# Designing a minibinder against the phosphocarrier protein HPr

The target is the phosphocarrier protein HPr from Bacillota.

Target sequence: MVTKKVTLSNEDGLHARAAALFVRTANRYKSEITLTARGESVNAKSIIGIMSLGVFSGEEITITCDGEDETKAVDNLIDLVENKFIMI

Starting binder sequence: SNGLTPEQEAALKARLRRLAVIVLMEIFKDKKGEYKPELKASVKRHLRMLEEAKSSAEVDAIANEFVQLH

In silico complex, binder last:
């Protein structure tokens, strides 16, 4: 089980296209993936869960991955956030 | 959770359906607000599935399927 924190810096936060890209990336991995913000946790593989949480730009999120690919999952998700949801 | 009355479950389902519609209609449009032709049929199909969904869990699954396909 791996846990890392990152602060959202993209203009939209975790809404719209950013949320969809985050959820698609999370679904590439076999690990269970949980996103926590403001003390509330959601399944990071659920687009409805992510959008319901409503994380704004400037907020810190915690990503927890638990599974056989947990390190790759957490690292790729952190990279996605740090690159402001721009595919590279 | 096991604590929801039928009214609370219906309200939750309705809220989640509205969010799912936003996913279908807004997230997968291009900059001009147009869908790619291949997406139009999928959007219509998933909107129909959302209309027929019987639970909030089913609404969530439908929205997730759309996101994973597109």
């Amino acid at each position: 089980m791996v846990t890392k924190k990152v602060t959202l810096s993209n203009e939209d936060g975790l809404h719209a296209r950013a949320a969809a890209l985050f959820v698609r990336t999370a679904n590439r991995y076999k690990s269970e993936i949980t996103l926590t913000a403001r003390g509330e946790s959601v399944n990071a593989k659920s687009i409805i869960g992510i959008m319901s949480l409503g994380v704004f730009s400037g907020e810190e999120i915690t990503i927890t991955c638990d599974g056989e690919d947990e390190t790759k999952a957490v690292d790729n998700l952190i990279d996605l956030v740090e690159n402001k949801f721009i595919m590279i | 959770s096991n604590g929801l009355t039928p009214e609370q479950e219906a309200a939750l389902k309705a809220r989640l359906r509205r969010l799912a519609v936003i996913v279908l209609m807004e997230i997968f449009k291009d900059k001009k607000g147009e869908y790619k032709p291949e997406l139009k049929a999928s959007v219509k199909r998933h909107l129909r599935m959302l209309e027929e969904a019987k639970s909030s869990a089913e609404v969530d699954a439908i929205a997730n399927e759309f996101v994973q396909l597109h």

All structures and binding effects described here are computed predictions, not measurements.

## The rim of the interface and helix 3

Q: What does R to K at position 15, in the binder's helix 1, do?

A: The modelled interface is about as good as before, so the starting design remains the running best. The arginine only grazes target S52, which may be why another long, positive side chain is tolerated. The mutant cannot be placed reliably, so its contacts are unknown.

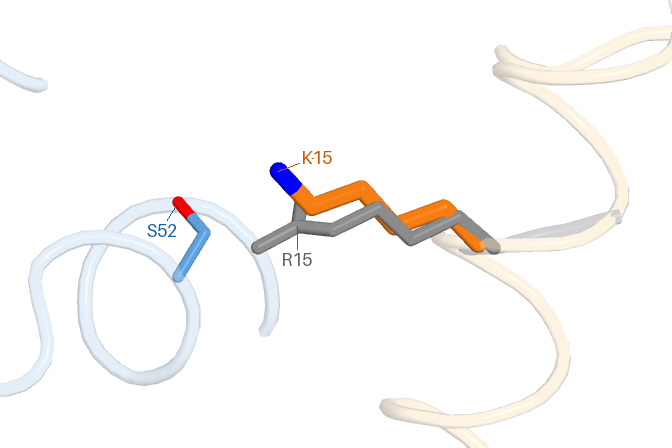
R to K at position 15 beside target S52, with the old side chain gray, the new one orange and the target's residues blue. In every panel, a dashed line is a polar contact in that particular model; the description keeps to bonds found in a majority of the models.

Q: How does A to K at position 63, in helix 3, fare?

A: The mutant is predicted to bind more weakly and is dropped. The small alanine rests against target I48. A long, charged lysine plausibly fits poorly against that nonpolar side chain, though there is no dependable pose to confirm it.

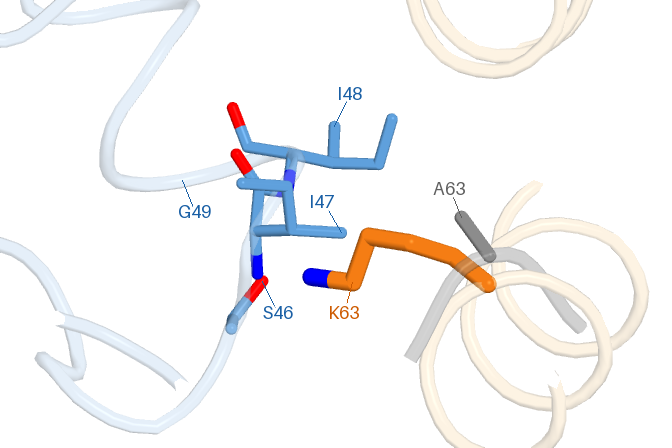
A to K at position 63, laid onto the earlier pose, with target S46, I47, I48 and G49.

Q: What about F to I at position 28, in helix 1?

A: Predicted binding is essentially unchanged, and the running best stays. The phenylalanine only brushes target A20, and the isoleucine makes no lasting contact. Elsewhere, binder D30 meets target R17 and binder V67 meets target A20, without a net benefit.

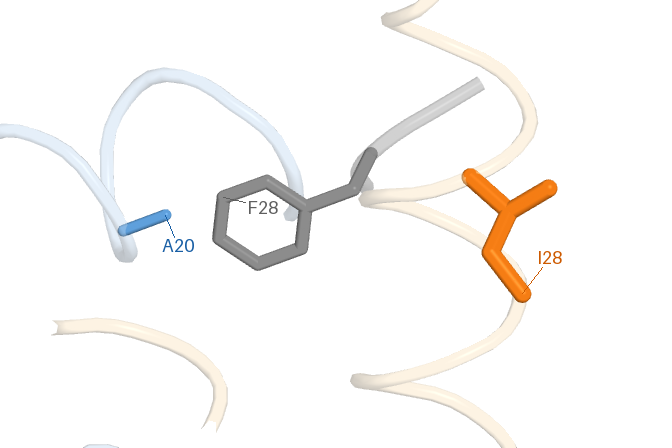
F to I at position 28, with target A20.

Q: What happens with V to Y at position 67, in helix 3, together with H to E at position 70, in the terminal loop?

A: The modelled interface deteriorates, and neither mutation is kept. The valine lies against target R24 and I47, while the histidine's backbone hydrogen-bonds to R24. A bulky tyrosine may crowd this spot, but the mutant's placement is uncertain and the two effects cannot be separated.

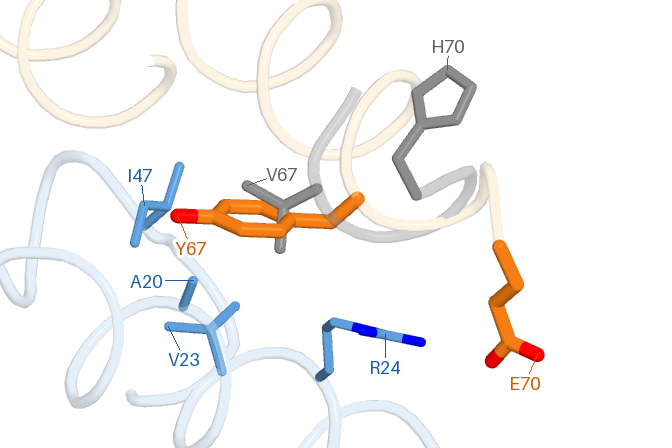
V to Y at position 67 and H to E at position 70, laid onto the earlier pose, with target A20, V23, R24 and I47.

## Around target I47 and I48

Q: What comes of L to Y at position 16, in helix 1, combined with H to N at position 70?

A: The mutant is predicted to bind far more tightly and becomes the running best. Tyrosine sits against target I48, as leucine does, and position 70 keeps its backbone hydrogen bond to target R24. Binder R15 gains a hydrogen bond to target S52 and binder D60 now touches I48, although binder K36 comes near the like-charged target R17. The broad ring may cover I48 better, but this pair alone cannot assign credit to either mutation.

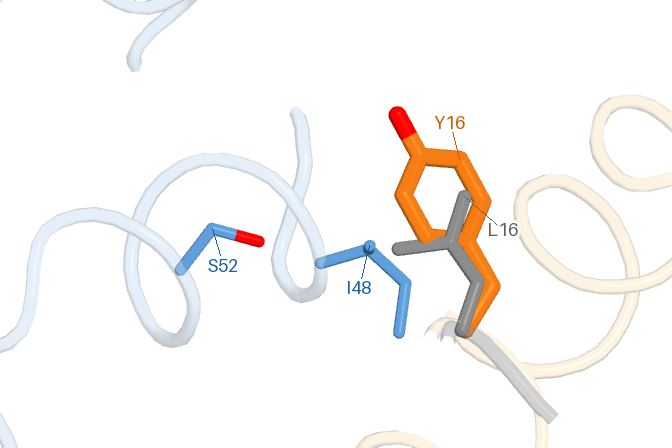
L to Y at position 16, with target I48 and S52.

Q: How does the design respond to V to D at position 67?

A: The modelled interface deteriorates sharply, so valine stays. In the running best it nestles against target A20 and I47, with its backbone hydrogen-bonded to target R24. No reliable pose emerges for the mutant, but burying a carboxylate against nonpolar side chains is likely to be costly.

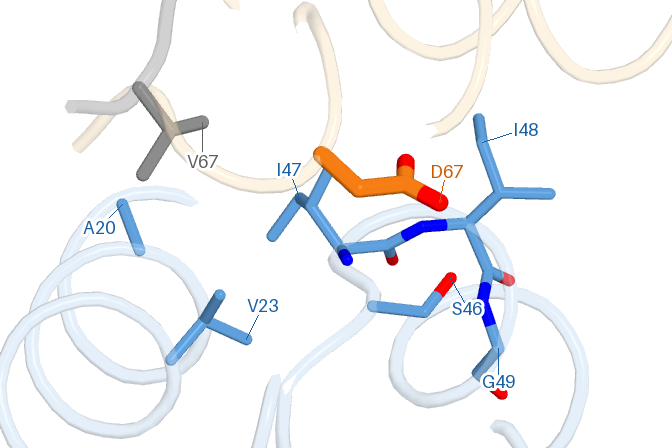
V to D at position 67, laid onto the earlier pose, with target residues including A20, V23 and I47.

Q: What is the effect of L to Y at position 19, in helix 1?

A: This mutant is predicted to bind more weakly and is set aside. Both side chains contact target I48, M51 and S52, and binder I22 now reaches M51 too. However, the hydrogen bonds from binder R15 to target S52 and from the binder's N70 backbone to target R24 disappear. The larger ring may nudge the binder out of position.

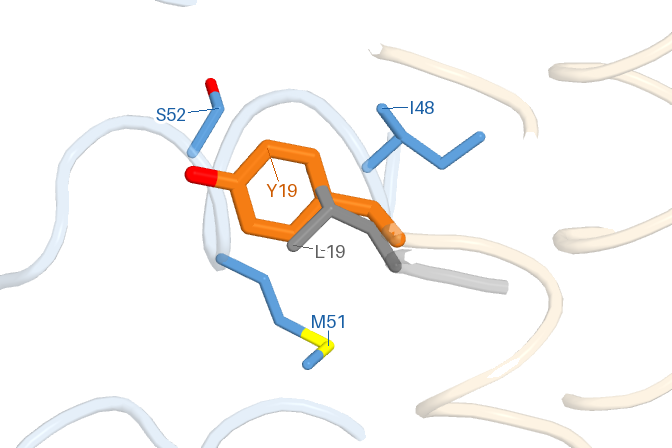
L to Y at position 19, with target I48, M51 and S52.

Q: And N to W at position 64, in helix 3?

A: The modelled interface deteriorates greatly, and asparagine is retained. It lies against target S46 and hydrogen-bonds to the backbone of target I47. Tryptophan is probably too large to reproduce that close polar fit, though the mutant's own geometry remains uncertain.

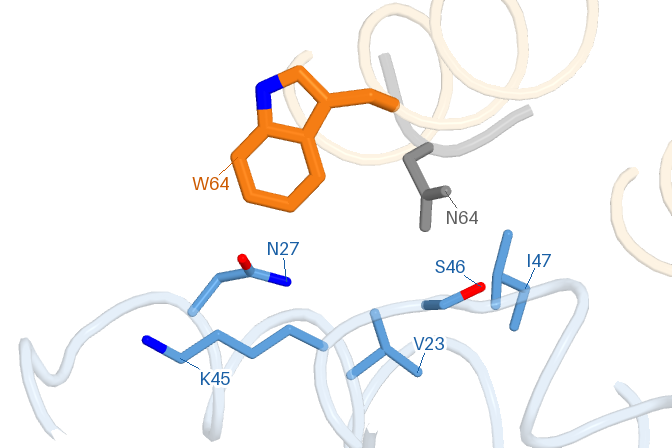
N to W at position 64, laid onto the earlier pose, with target residues including K45, S46 and I47.

Q: What follows from D to A at position 60, also in helix 3?

A: The modelled interface improves, making this the running best. Alanine gives up the aspartate's hydrogen bond to target S46 but still touches target I48. Binder N64 trades its contact with S46 for a hydrogen bond to the backbone of target K45, and binder N70 loses its backbone bond to target R24. Removing a charge beside the nonpolar I48 may be worth more than the lost bonds.

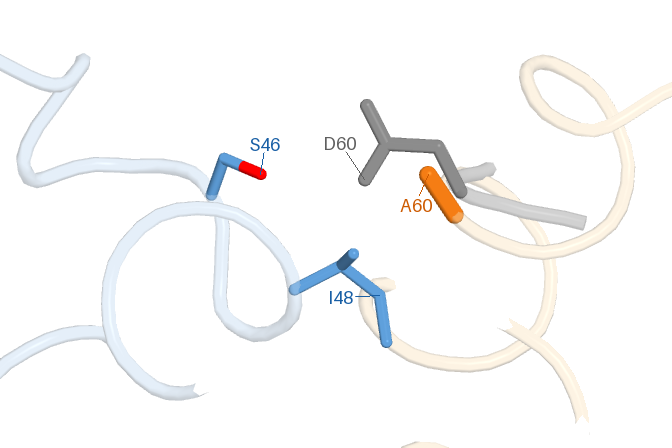
D to A at position 60, with target S46 and I48.

Q: What does Y to V at position 16 do?

A: The mutant is predicted to bind far more weakly, so tyrosine stays. Valine still touches target I48, but binder R15 loses its hydrogen bond to target S52. Binder L19 shifts from target M51 to I48, binder I22 picks up M51, and binder I27 replaces E26 against target A16. This reshuffling suggests that the large ring helps seat all of helix 1.

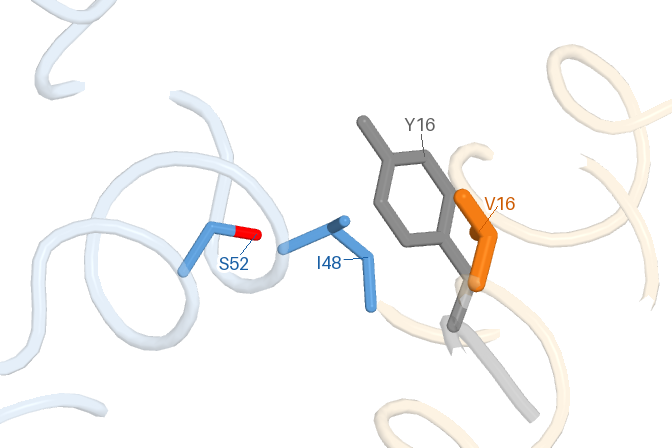
Y to V at position 16, with target I48 and S52.

## Helix 3 and the terminal loop

Q: How does Q to L at position 68, in helix 3, turn out?

A: It is predicted to bind more tightly and takes over as the running best. Glutamine contacts target N27, whereas leucine reaches both N27 and target R24, which binder V67 no longer leans on. Arginine has a nonpolar stretch below its charged tip, and leucine may suit that surface.

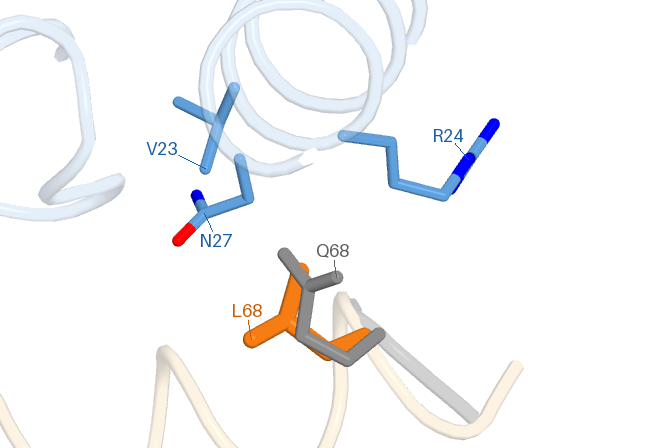
Q to L at position 68, with target V23, R24 and N27.

Q: What about N to Q at position 64?

A: The modelled interface deteriorates severely, and the mutation is discarded. In the running best, asparagine hydrogen-bonds to the target backbone at K45 and I47. Glutamine carries the same amide on a chain one carbon longer, yet yields no trustworthy pose. Together with the tryptophan result, this suggests that the site demands an exact reach.

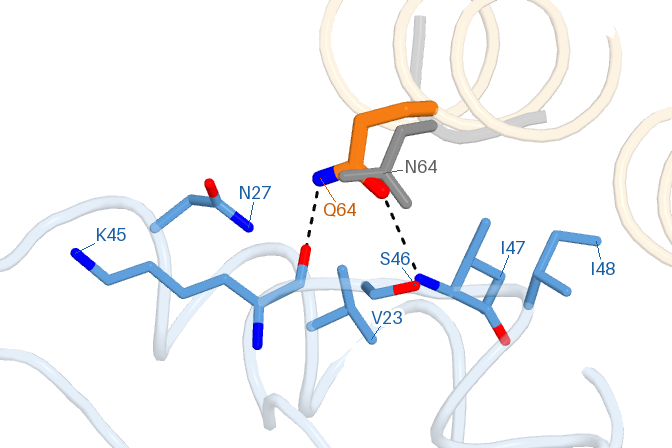
N to Q at position 64, with target residues including K45, S46 and I47.

Q: What happens with N to E at position 70?

A: Predicted binding holds about level, and the running best is unchanged. Either side chain only skims target R24, while binder V67 gains a backbone hydrogen bond to that arginine. Glutamate could in principle form a salt bridge there, but none appears, perhaps because the chain's end is mobile.

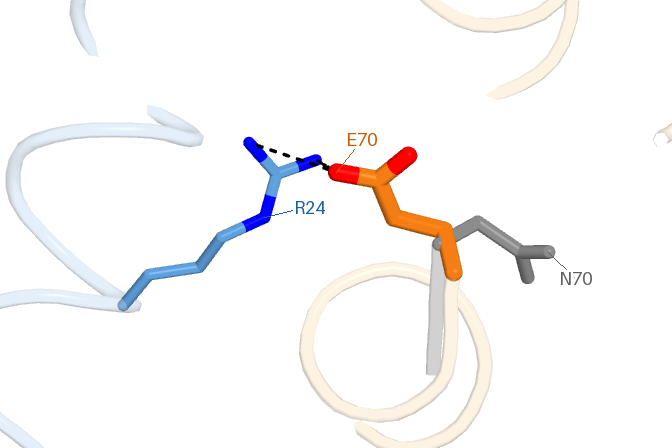
N to E at position 70, with target R24.

## Helix 1 and the binder's C-terminal end

Q: What results from E to F at position 26, in helix 1?

A: The mutant is predicted to bind much more weakly and is not kept. Both residues touch target A16, but the hydrogen bond from the glutamate's backbone to target R17 is lost. New contacts of binder L19 with target I48 and binder I22 with target M51 do not compensate. A negative side chain probably suits the surroundings of R17 better than a bulky, neutral ring.

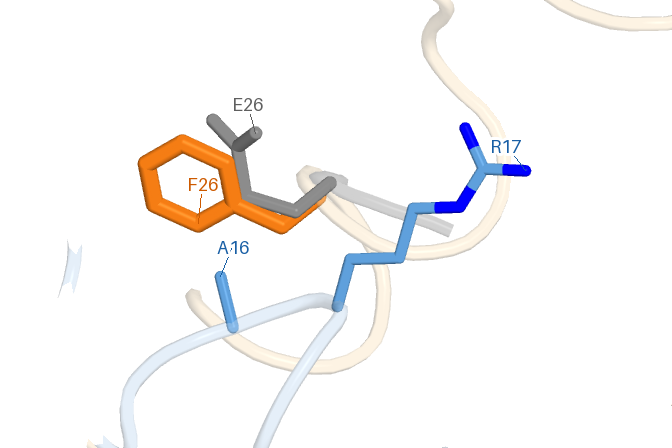
E to F at position 26, with target A16 and R17.

Q: How do L to I at position 19 and L to I at position 68 fare together?

A: The modelled interface deteriorates, so both leucines stay. Position 19 keeps target M51 but exchanges target S52 for I48, and position 68 keeps target N27 but loses R24. Binder I27 takes over from E26 at target A16 and R17, and the binder's N70 backbone regains its bond to R24. Isoleucine branches closer to the backbone, which may alter how the helices sit, but either mutation could be responsible.

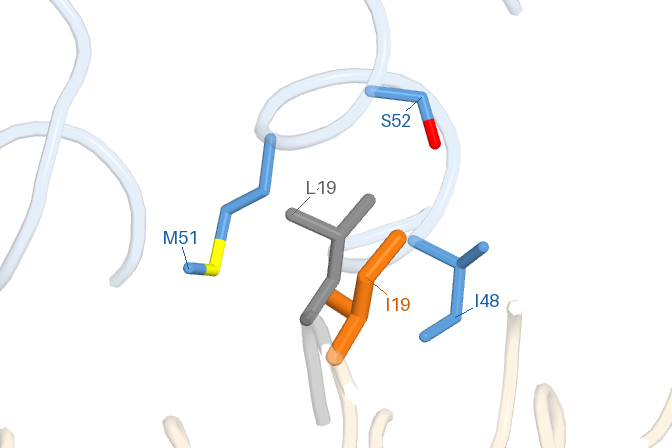
L to I at position 19, with target I48, M51 and S52.

Q: What comes of I to L at position 27, in helix 1, with N to H at position 70?

A: The modelled interface improves, and both mutations enter the running best. Leucine rests on target A20 just as isoleucine does, and histidine, like asparagine, hardly reaches target R24. These contacts do not explain the gain, and neither mutation is tested alone.

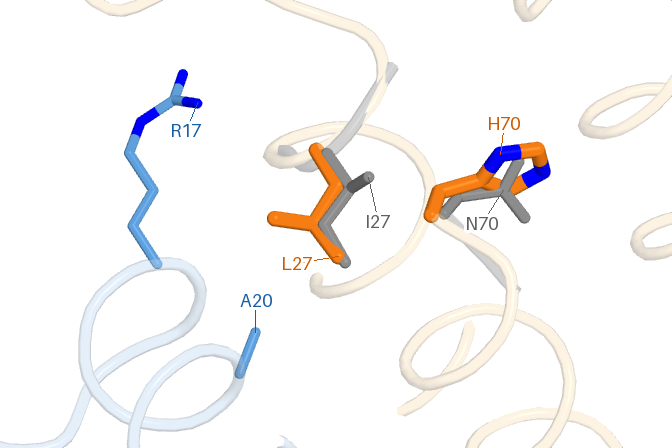
I to L at position 27 and N to H at position 70, with target R17 and A20.

## The whole interface

The best design overall: SNGLTPEQEAALKARYRRLAVIVLMELFKDKKGEYKPELKASVKRHLRMLEEAKSSAEVAAIANEFVLLH

It is predicted to bind far more tightly than the start, with a confidently modelled interface. It carries L to Y at position 16, I to L at position 27, D to A at position 60 and Q to L at position 68. Position 70 is back to its starting histidine.

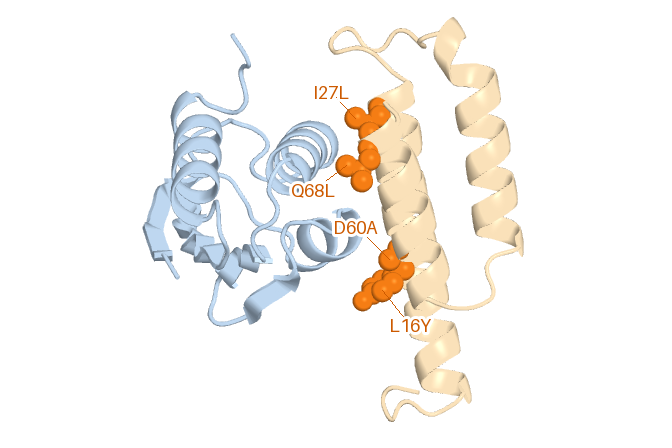
The final complex, with the target pale blue, the binder pale orange and the side chains that differ from the start as orange spheres.

The predictions favor a closely fitted, mostly nonpolar face. Binder Y16, A60 and A63 surround target I48, pairing a large aromatic ring with small, uncharged side chains. Binder L19 covers target M51 and S52, and binder V23 meets target I47 and M51. Binder L27 rests on target A20, binder V67 on target A20, V23 and I47, and binder L68 on target R24 and N27, all of them medium-sized aliphatic side chains on the binder's side.

Among polar residues, the predictions favor asparagine at position 64, bonded to the target backbone at K45 and I47, and glutamate at position 26, which forms a salt bridge with target R17 in the final model. The backbones of binder E26 and K29 also bond to R17, and binder R15 bonds to target S52. Binder positions 28 and 70 appear more forgiving.

The changes to avoid, by these predictions, are charged residues such as lysine at position 63 or aspartate at 60 or 67, a small side chain like valine at 16, aromatic rings at 19 or 26, and side chains larger than asparagine at 64.